# Shaping a minibinder for a discoidin domain-containing protein

How does a small protein grip a surface where acidic side chains, aromatic rings and backbone amides lie side by side? Every polar group it buries gives up water and needs a new partner, while every nonpolar patch calls for a matching shape. That is the problem posed by this site on a discoidin domain-containing protein from Actinomycetes.

The target sequence, which may be a single domain of the protein: MAANAVDGDANTYWESTDNAFPQTFTLDLGSSTAVGKLVMLLPPSTSWGARTQTLSVLDSTDGSSYSTLVPSATYSFDPNTGNTATITLPAGTTTRYLQLTFTANSAWPAGQLSELQAYAP

The starting minibinder, 69 residues long: QEPLSRVPWFRVRYKGLDEGYSISFTLKKDKLVGVKSESEDGGPPLSDAEARALYEKYKDKFDNPELLR

A model of the two together, with the target as the first chain:
Amino acid sequence: MAANAVDGDANTYWESTDNAFPQTFTLDLGSSTAVGKLVMLLPPSTSWGARTQTLSVLDSTDGSSYSTLVPSATYSFDPNTGNTATITLPAGTTTRYLQLTFTANSAWPAGQLSELQAYAP
Amino acid sequence: QEPLSRVPWFRVRYKGLDEGYSISFTLKKDKLVGVKSESEDGGPPLSDAEARALYEKYKDKFDNPELLR
């Protein structure tokens, strides 16, 4: 089984293809859902030193046609405060799909996430 | 406050190599509702059964923030 072959070095993060910005990540909430904020996580270990990532948030009801929900901004991740960054969504946001479009990272040439969380208003 | 949805990821690598799989797990109310994998070398993704086995093997890392993050 492939699981046995890959059991040597597991990490808990997503990383886009190096040197290939822009890169996207899409969250499917399963149905039209009221959402108040997103929380982005990186591993809280000090080996994951402080960095910034620049990204925008788009939304879609059909998964194909996306509109900008949050304009591009730069978010700070600091392992001393948990290596998290919060995106506050506009009031009244209701959508099924949310897409993060990464365009820069101060520490690595790729978009990076260990976890994405979506919260109700 | 509890999240509506969480999407943690694993990167699992072949022993001694930089290649392997990138696997996401979609959780709602702490139930696994979806898995998605991508081979880092362009090969086929893991089967659902294989990805779920990796979830079961490593899921405790999602619940221990010092191990995950």

All structures and outcomes here reflect a computational prediction of the interface, not a laboratory measurement.

The binder begins with its first strand hydrogen-bonded, backbone to backbone, to target segments D9 to Y13 and S114 to A118, and with a helix lying nearby. Each mutant is made from, and compared with, the best design so far, called the reference.

## The first strand and its neighbors

What does P3Y do in the binder's opening loop? Predicted binding is reduced, and the starting design remains the reference. Proline rests against target Y119, whereas the tyrosine mutant cannot be placed reliably on the target. Proline restricts its own backbone, so it may help set up the entry into the strand.

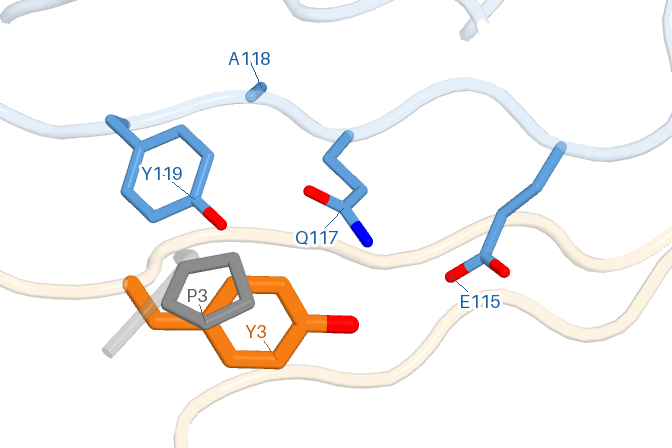
P3Y near target Q117, A118 and Y119, with the old side chain gray, the new one orange and target residues blue. The close-ups each come from a single predicted structure, whose polar contacts are dashed; the text counts only contacts that most of the models share.

How does F10L, midway along the first strand, fare? It brings a predicted gain and becomes the reference. Phenylalanine lies against target T12, while leucine only grazes A10 through Y13. Elsewhere, binder L4 gains contact with target A118, and binder W9 loses its backbone bond to Y13 and its packing against S114. A smaller nonpolar group may fit more comfortably, though these mixed contacts do not settle the reason.

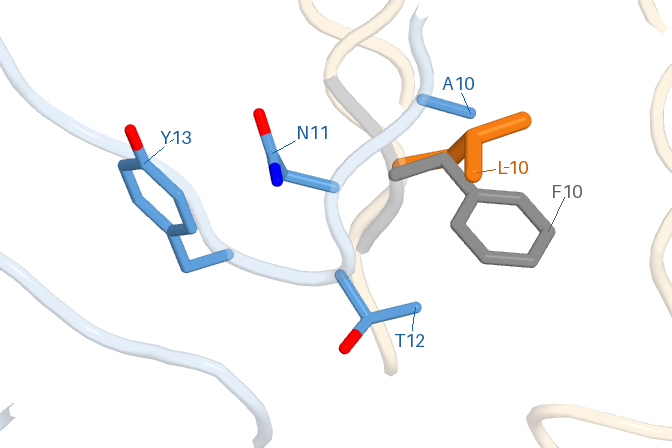
F10L beside target A10, N11, T12 and Y13.

What follows from K61Y in the helix? Predicted affinity increases, so the edit is carried forward. Lysine leans on target T12, but tyrosine just brushes it, and binder L68 now meets target N11. The benefit may come from removing a charge or from the settling of nearby residues, since the ring itself contributes little contact.

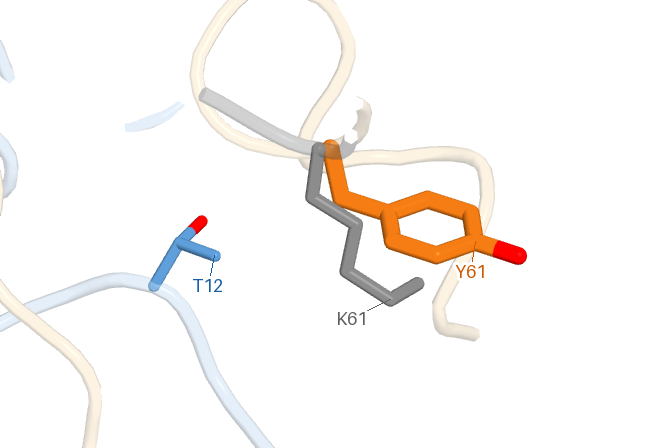
K61Y next to target T12.

And P3F, which puts a ring without a hydroxyl in the opening loop? The predicted loss is large, and proline stays. Phenylalanine keeps contact with target Y119 and adds Q117, while binder E2, K15 and E50 pick up contacts with target A120, D7 and A3, respectively. These additions do not explain the loss. With both aromatic replacements doing worse, proline's backbone constraint is a plausible missing ingredient.

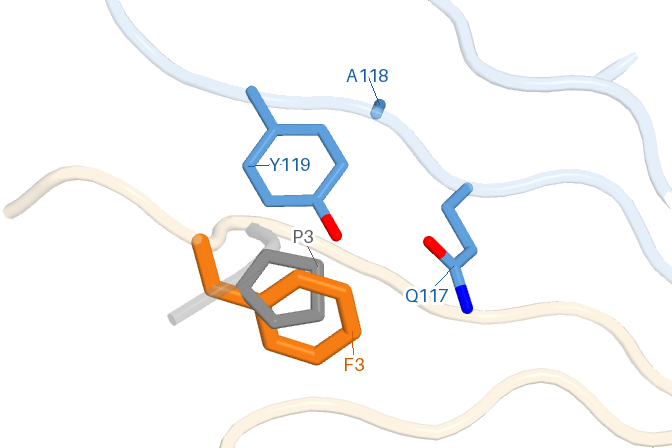
P3F alongside target Q117, A118 and Y119.

What happens with Y14M, at the far end of the first strand? Predicted binding falls sharply, and the edit is dropped. Tyrosine only skims target A5, yet the methionine mutant has no dependable bound arrangement. So light a contact cannot account for this; perhaps the ring supports the binder's own structure in a way methionine does not.

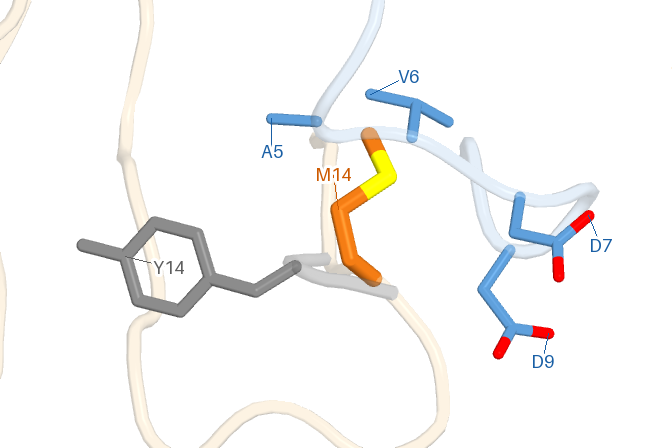
Y14M laid onto the reference pose, near target A5, V6, D7 and D9.

## The binder's tail and the middle of the strand

Does reversing the charge of the binder's last residue, R69E, matter? Predicted binding is essentially unchanged, and the reference stands. Arginine is only marginally in touch with target N11, and glutamate finds no lasting partner, although binder Y21 gains contact with target V6. The tail seems too peripheral for its charge to count.

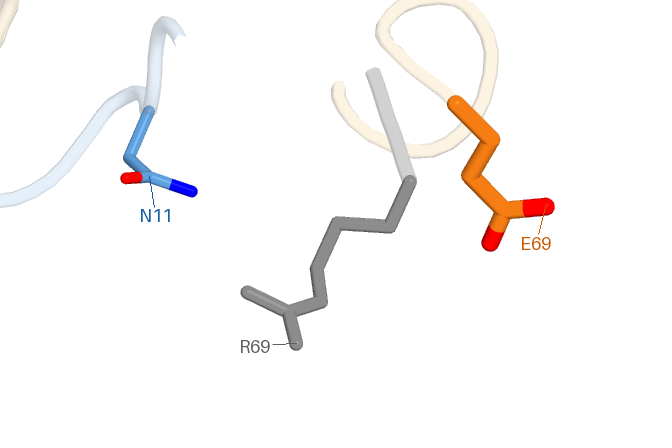
R69E near target N11.

How is a charge received in the strand, with L10R? It is expected to hurt badly, so leucine is kept. Leucine sits lightly against target A10 through Y13, and with arginine no convincing complex emerges. Both phenylalanine and leucine allow docking, which suggests that this spot suits nonpolar groups and cannot compensate a long cation for lost water.

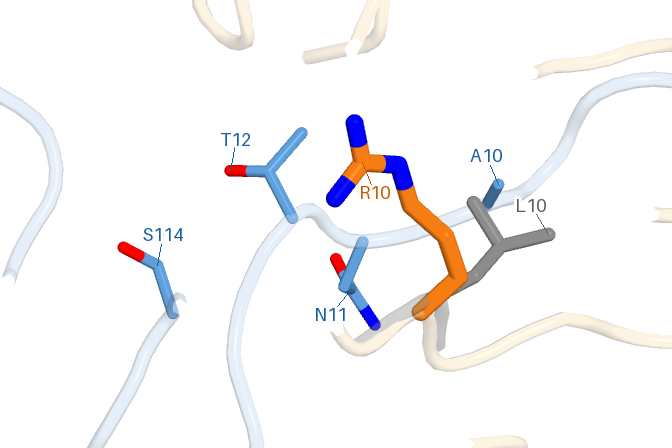
L10R among target A10, N11, T12 and S114.

What about W9N, which exchanges a bulky ring in the strand for a small amide? Predicted binding is improved, and this mutant takes over as the reference. Tryptophan presses against target Y13, W14, F25 and S114, with a backbone bond to S114. Asparagine retains that bond and the aromatic neighbors, restores backbone pairing with Y13, and adds a hydrogen bond to the S114 backbone. Binder Y21 also meets target V6. The small polar group probably lets the chains pair more closely.

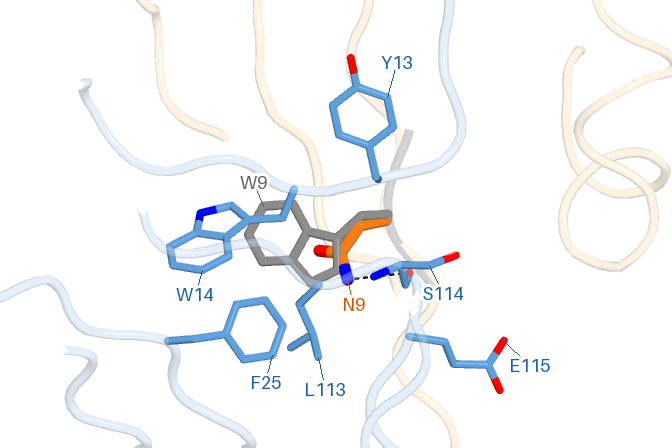
W9N with target Y13, W14, F25 and S114.

Where does N9Y take the same position? Predicted affinity decreases, and asparagine remains. Tyrosine reproduces the tryptophan pattern: it touches the target's aromatic residues and pairs with S114, but lacks the backbone bond to Y13 and asparagine's extra bond to S114. Together, these residues suggest that hydrogen-bond geometry matters more here than aromatic bulk.

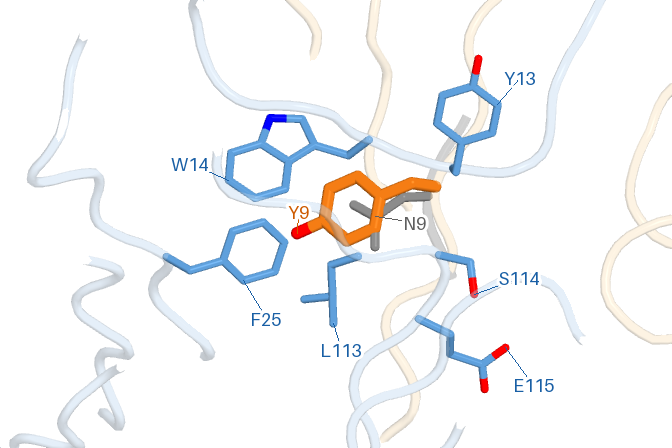
N9Y with target Y13, W14, F25 and S114.

## The strand's flanks and the helix

What comes of L4K, at the start of the strand? A large predicted loss, which leaves the reference as it is. Leucine pairs with the backbone of target A118 and nestles against Y119 and A120. The lysine mutant has no trustworthy placement, plausibly because these largely nonpolar neighbors offer its charge no partner.

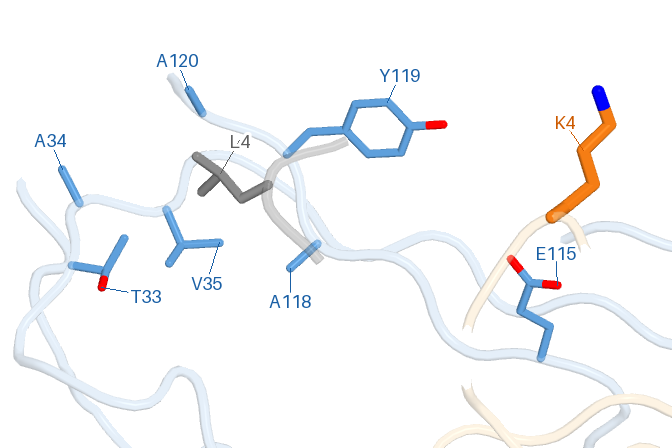
L4K laid onto the reference pose, near target A118, Y119 and A120.

How does R13F/E50F, replacing charges with rings in the strand and helix, compare? Predicted binding is greatly reduced, and neither edit is kept. Binder R13 pairs with the backbone of target G8 and D9 and hydrogen-bonds to N11, while binder E50 hardly reaches target A3. The mutant's position on the target is uncertain. Losing arginine's polar interactions is a tempting explanation, but the effects of the two edits cannot be separated.

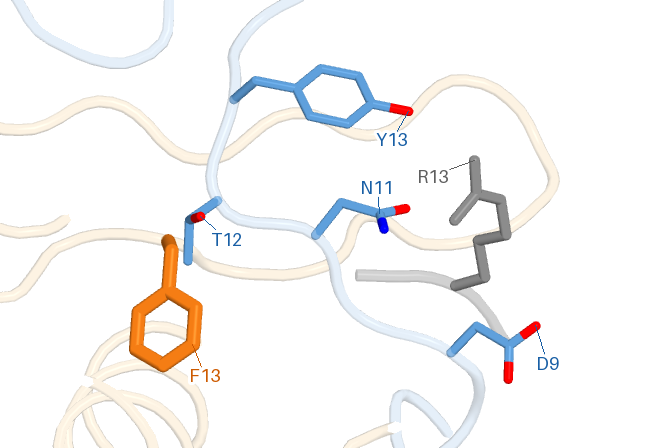
R13F laid onto the reference pose, near target D9, N11, T12 and Y13.

What does the strand make of R6L? Predicted affinity drops steeply, so arginine is retained. It lies along target E115 and forms a salt bridge with it, whereas the leucine mutant yields no reliable complex. Leucine offers nonpolar surface but cannot pair with a carboxylate, so the charge pair is probably an important anchor.

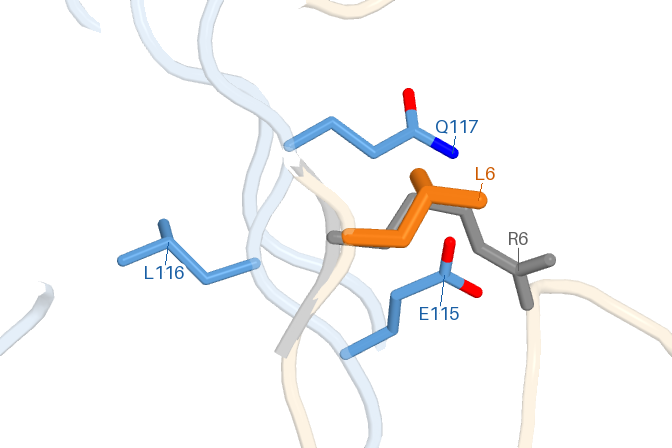
R6L beside target E115, L116 and Q117.

What if the strand and helix receive S5V/K57I? The pair is expected to help, and both edits enter the reference. Valine keeps serine's backbone bond to target A118 and adds contact with L29. Isoleucine lightly meets target A5, where lysine has no regular partner. Binder R11, K15 and G16 gain contacts with target E15, D9 and D7, respectively, as binder Y21 leaves V6. Valine's strand preference and nonpolar surface may contribute, but neither edit is tested alone.

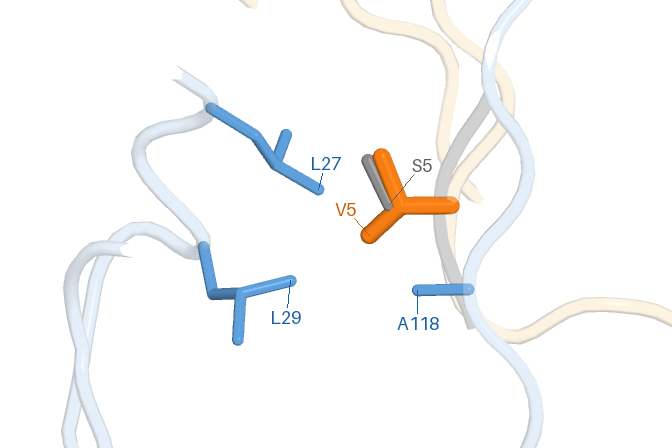
S5V near target L27, L29 and A118.

## Around the loop between the strands

Does L17S, a polar swap in this loop, make a difference? Predicted binding stays about level, and the edit is not adopted. Neither side chain holds a contact with the target. The salt bridge from binder K15 to target D9 disappears, as do the contacts of binder G16 with D7 and binder L68 with N11, suggesting that these contribute little.

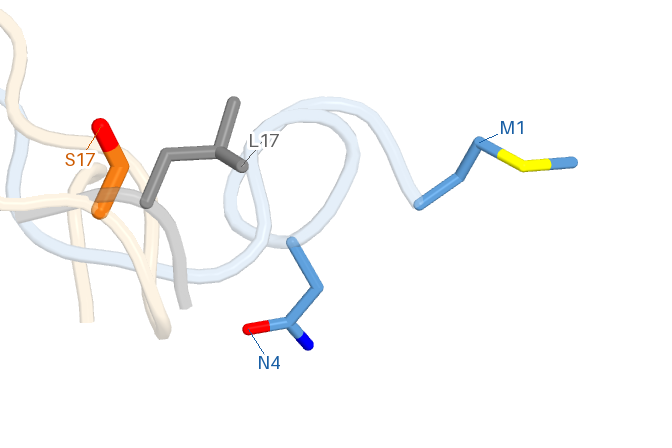
L17S with target M1 and N4.

What is the effect of V12A/G20R, with edits in the first and second strands? There is no clear predicted gain or loss, so the reference holds. Alanine touches target A10 as valine does, and arginine forms a salt bridge to target D9 where glycine makes no contact. However, binder R13 and K15 lose their bonds to D9, and G16 loses its bond to D7. The new interaction may simply offset the old ones.

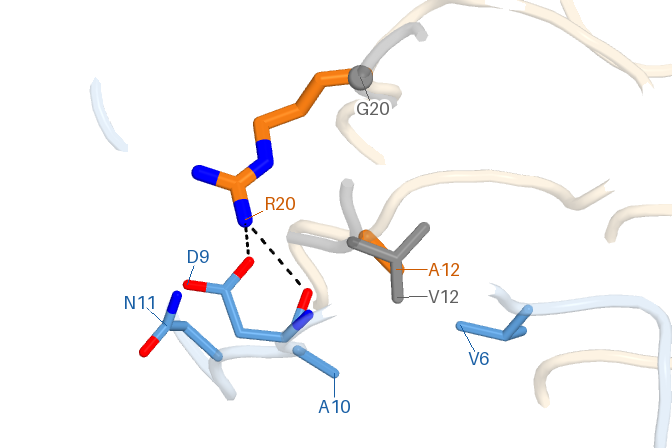
V12A/G20R near target V6, D9, A10 and N11.

And G20R by itself? Predicted affinity is about the same, and glycine stays. This time arginine, like glycine, has no persistent target partner. Binder P3 gains contact with target Q117, while the K15 and G16 contacts again vanish. The salt bridge in the double mutant may depend on alanine at position 12, or may just be fragile.

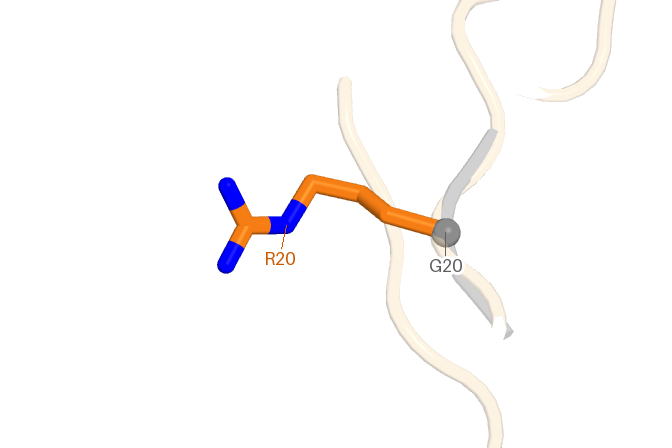
G20R, with no target residue close enough to be drawn.

How does Y14R behave just before the loop? Predicted binding is effectively unchanged, and tyrosine is kept. Arginine rests on target A5, as tyrosine now does, and the K15 and G16 contacts are lost. A ring is therefore not required. Tyrosine and arginine both have long reach and a polar tip, which may distinguish them from methionine, although methionine is tested in an earlier reference.

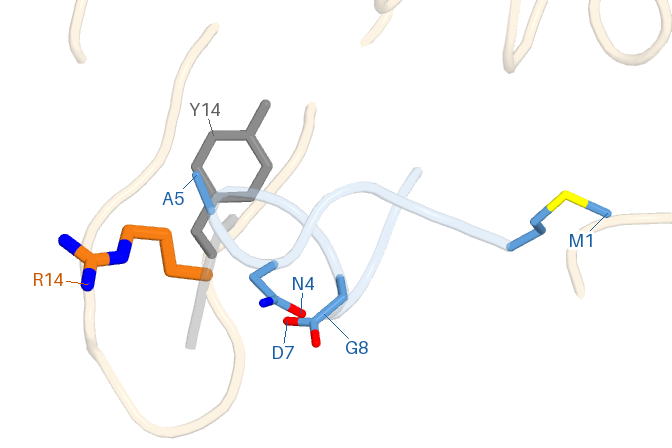
Y14R beside target N4, A5, D7 and G8.

## The helix face and the opening loop

What does Y58E do on the helix? It causes a large predicted loss and is set aside. Tyrosine lies against target A10, but glutamate makes no stable contact and the binder shifts. Binder R11 loses its packing against target Y13 and E15, and binder V12 leaves A10. The ring may brace the strand, and a negative charge may also sit poorly near this acidic stretch of the target.

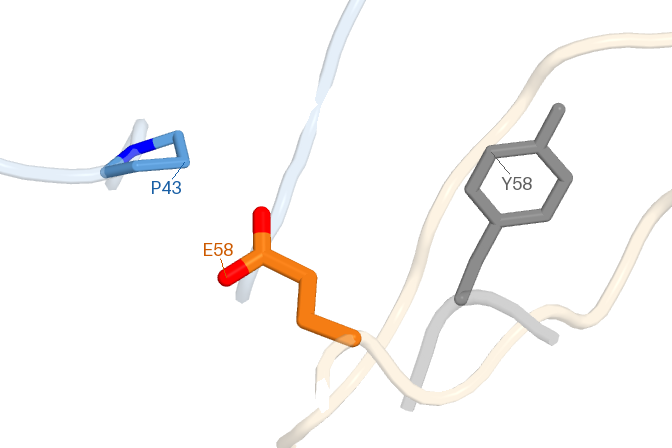
Y58E, with the old binder laid onto the new pose and target P43 drawn.

How does P3Y fare in the current reference? Predicted binding is strongly reduced, and proline is retained. As before, proline contacts target Y119 and the tyrosine mutant cannot be positioned with confidence. The intervening edits apparently do nothing to make this loop accept an aromatic side chain.

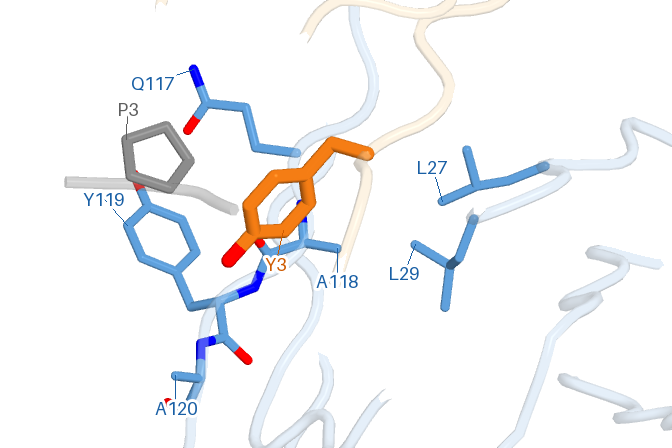
P3Y laid onto the reference pose, near target L29, Q117, A118 and Y119.

## The whole interface

The best design of the series carries S5V/W9N/F10L/K57I/K61Y. Its predicted binding is far better than that of the start, and its interface is modelled with confidence.

Its sequence: QEPLVRVPNLRVRYKGLDEGYSISFTLKKDKLVGVKSESEDGGPPLSDAEARALYEIYKDYFDNPELLR

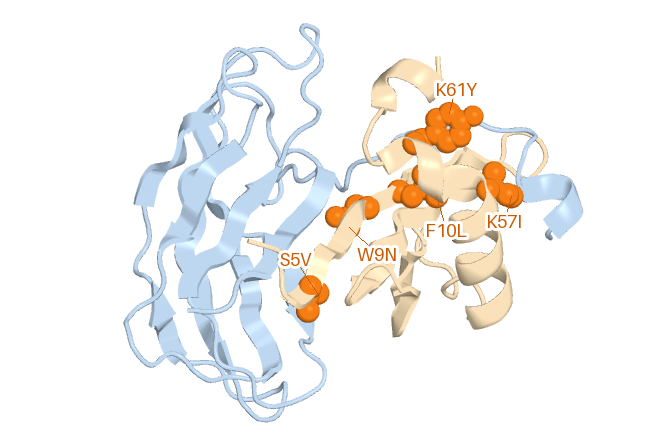
The final complex, with the target pale blue, the binder pale orange and side chains that differ from the start as orange spheres.

The predictions favor a binder strand that pairs its backbone with target D9, N11, Y13, S114, L116 and A118. At its entrance they favor proline at binder position 3 and leucine at 4, both against target Y119, followed by arginine at 6 opposite target E115. Position 9 does best with a small hydrogen-bonding amide, despite its aromatic surroundings, and position 10 with a moderately sized nonpolar group. On the helix, tyrosine is preferred at 58, against target A10, and at 61. Valine at 5 and isoleucine at 57 are supported as a pair.

The predictions disfavor aromatic rings at 3 and 9, positive charges at 4 and 10, leucine at 6, methionine at 14, glutamate at 58, and phenylalanines at 13 and 50 together. Positions 17, 20 and 69 tolerate the edits tried. Added contacts alone are a poor guide: the favored side chains appear to be those that suit their neighbors while letting the backbones pair.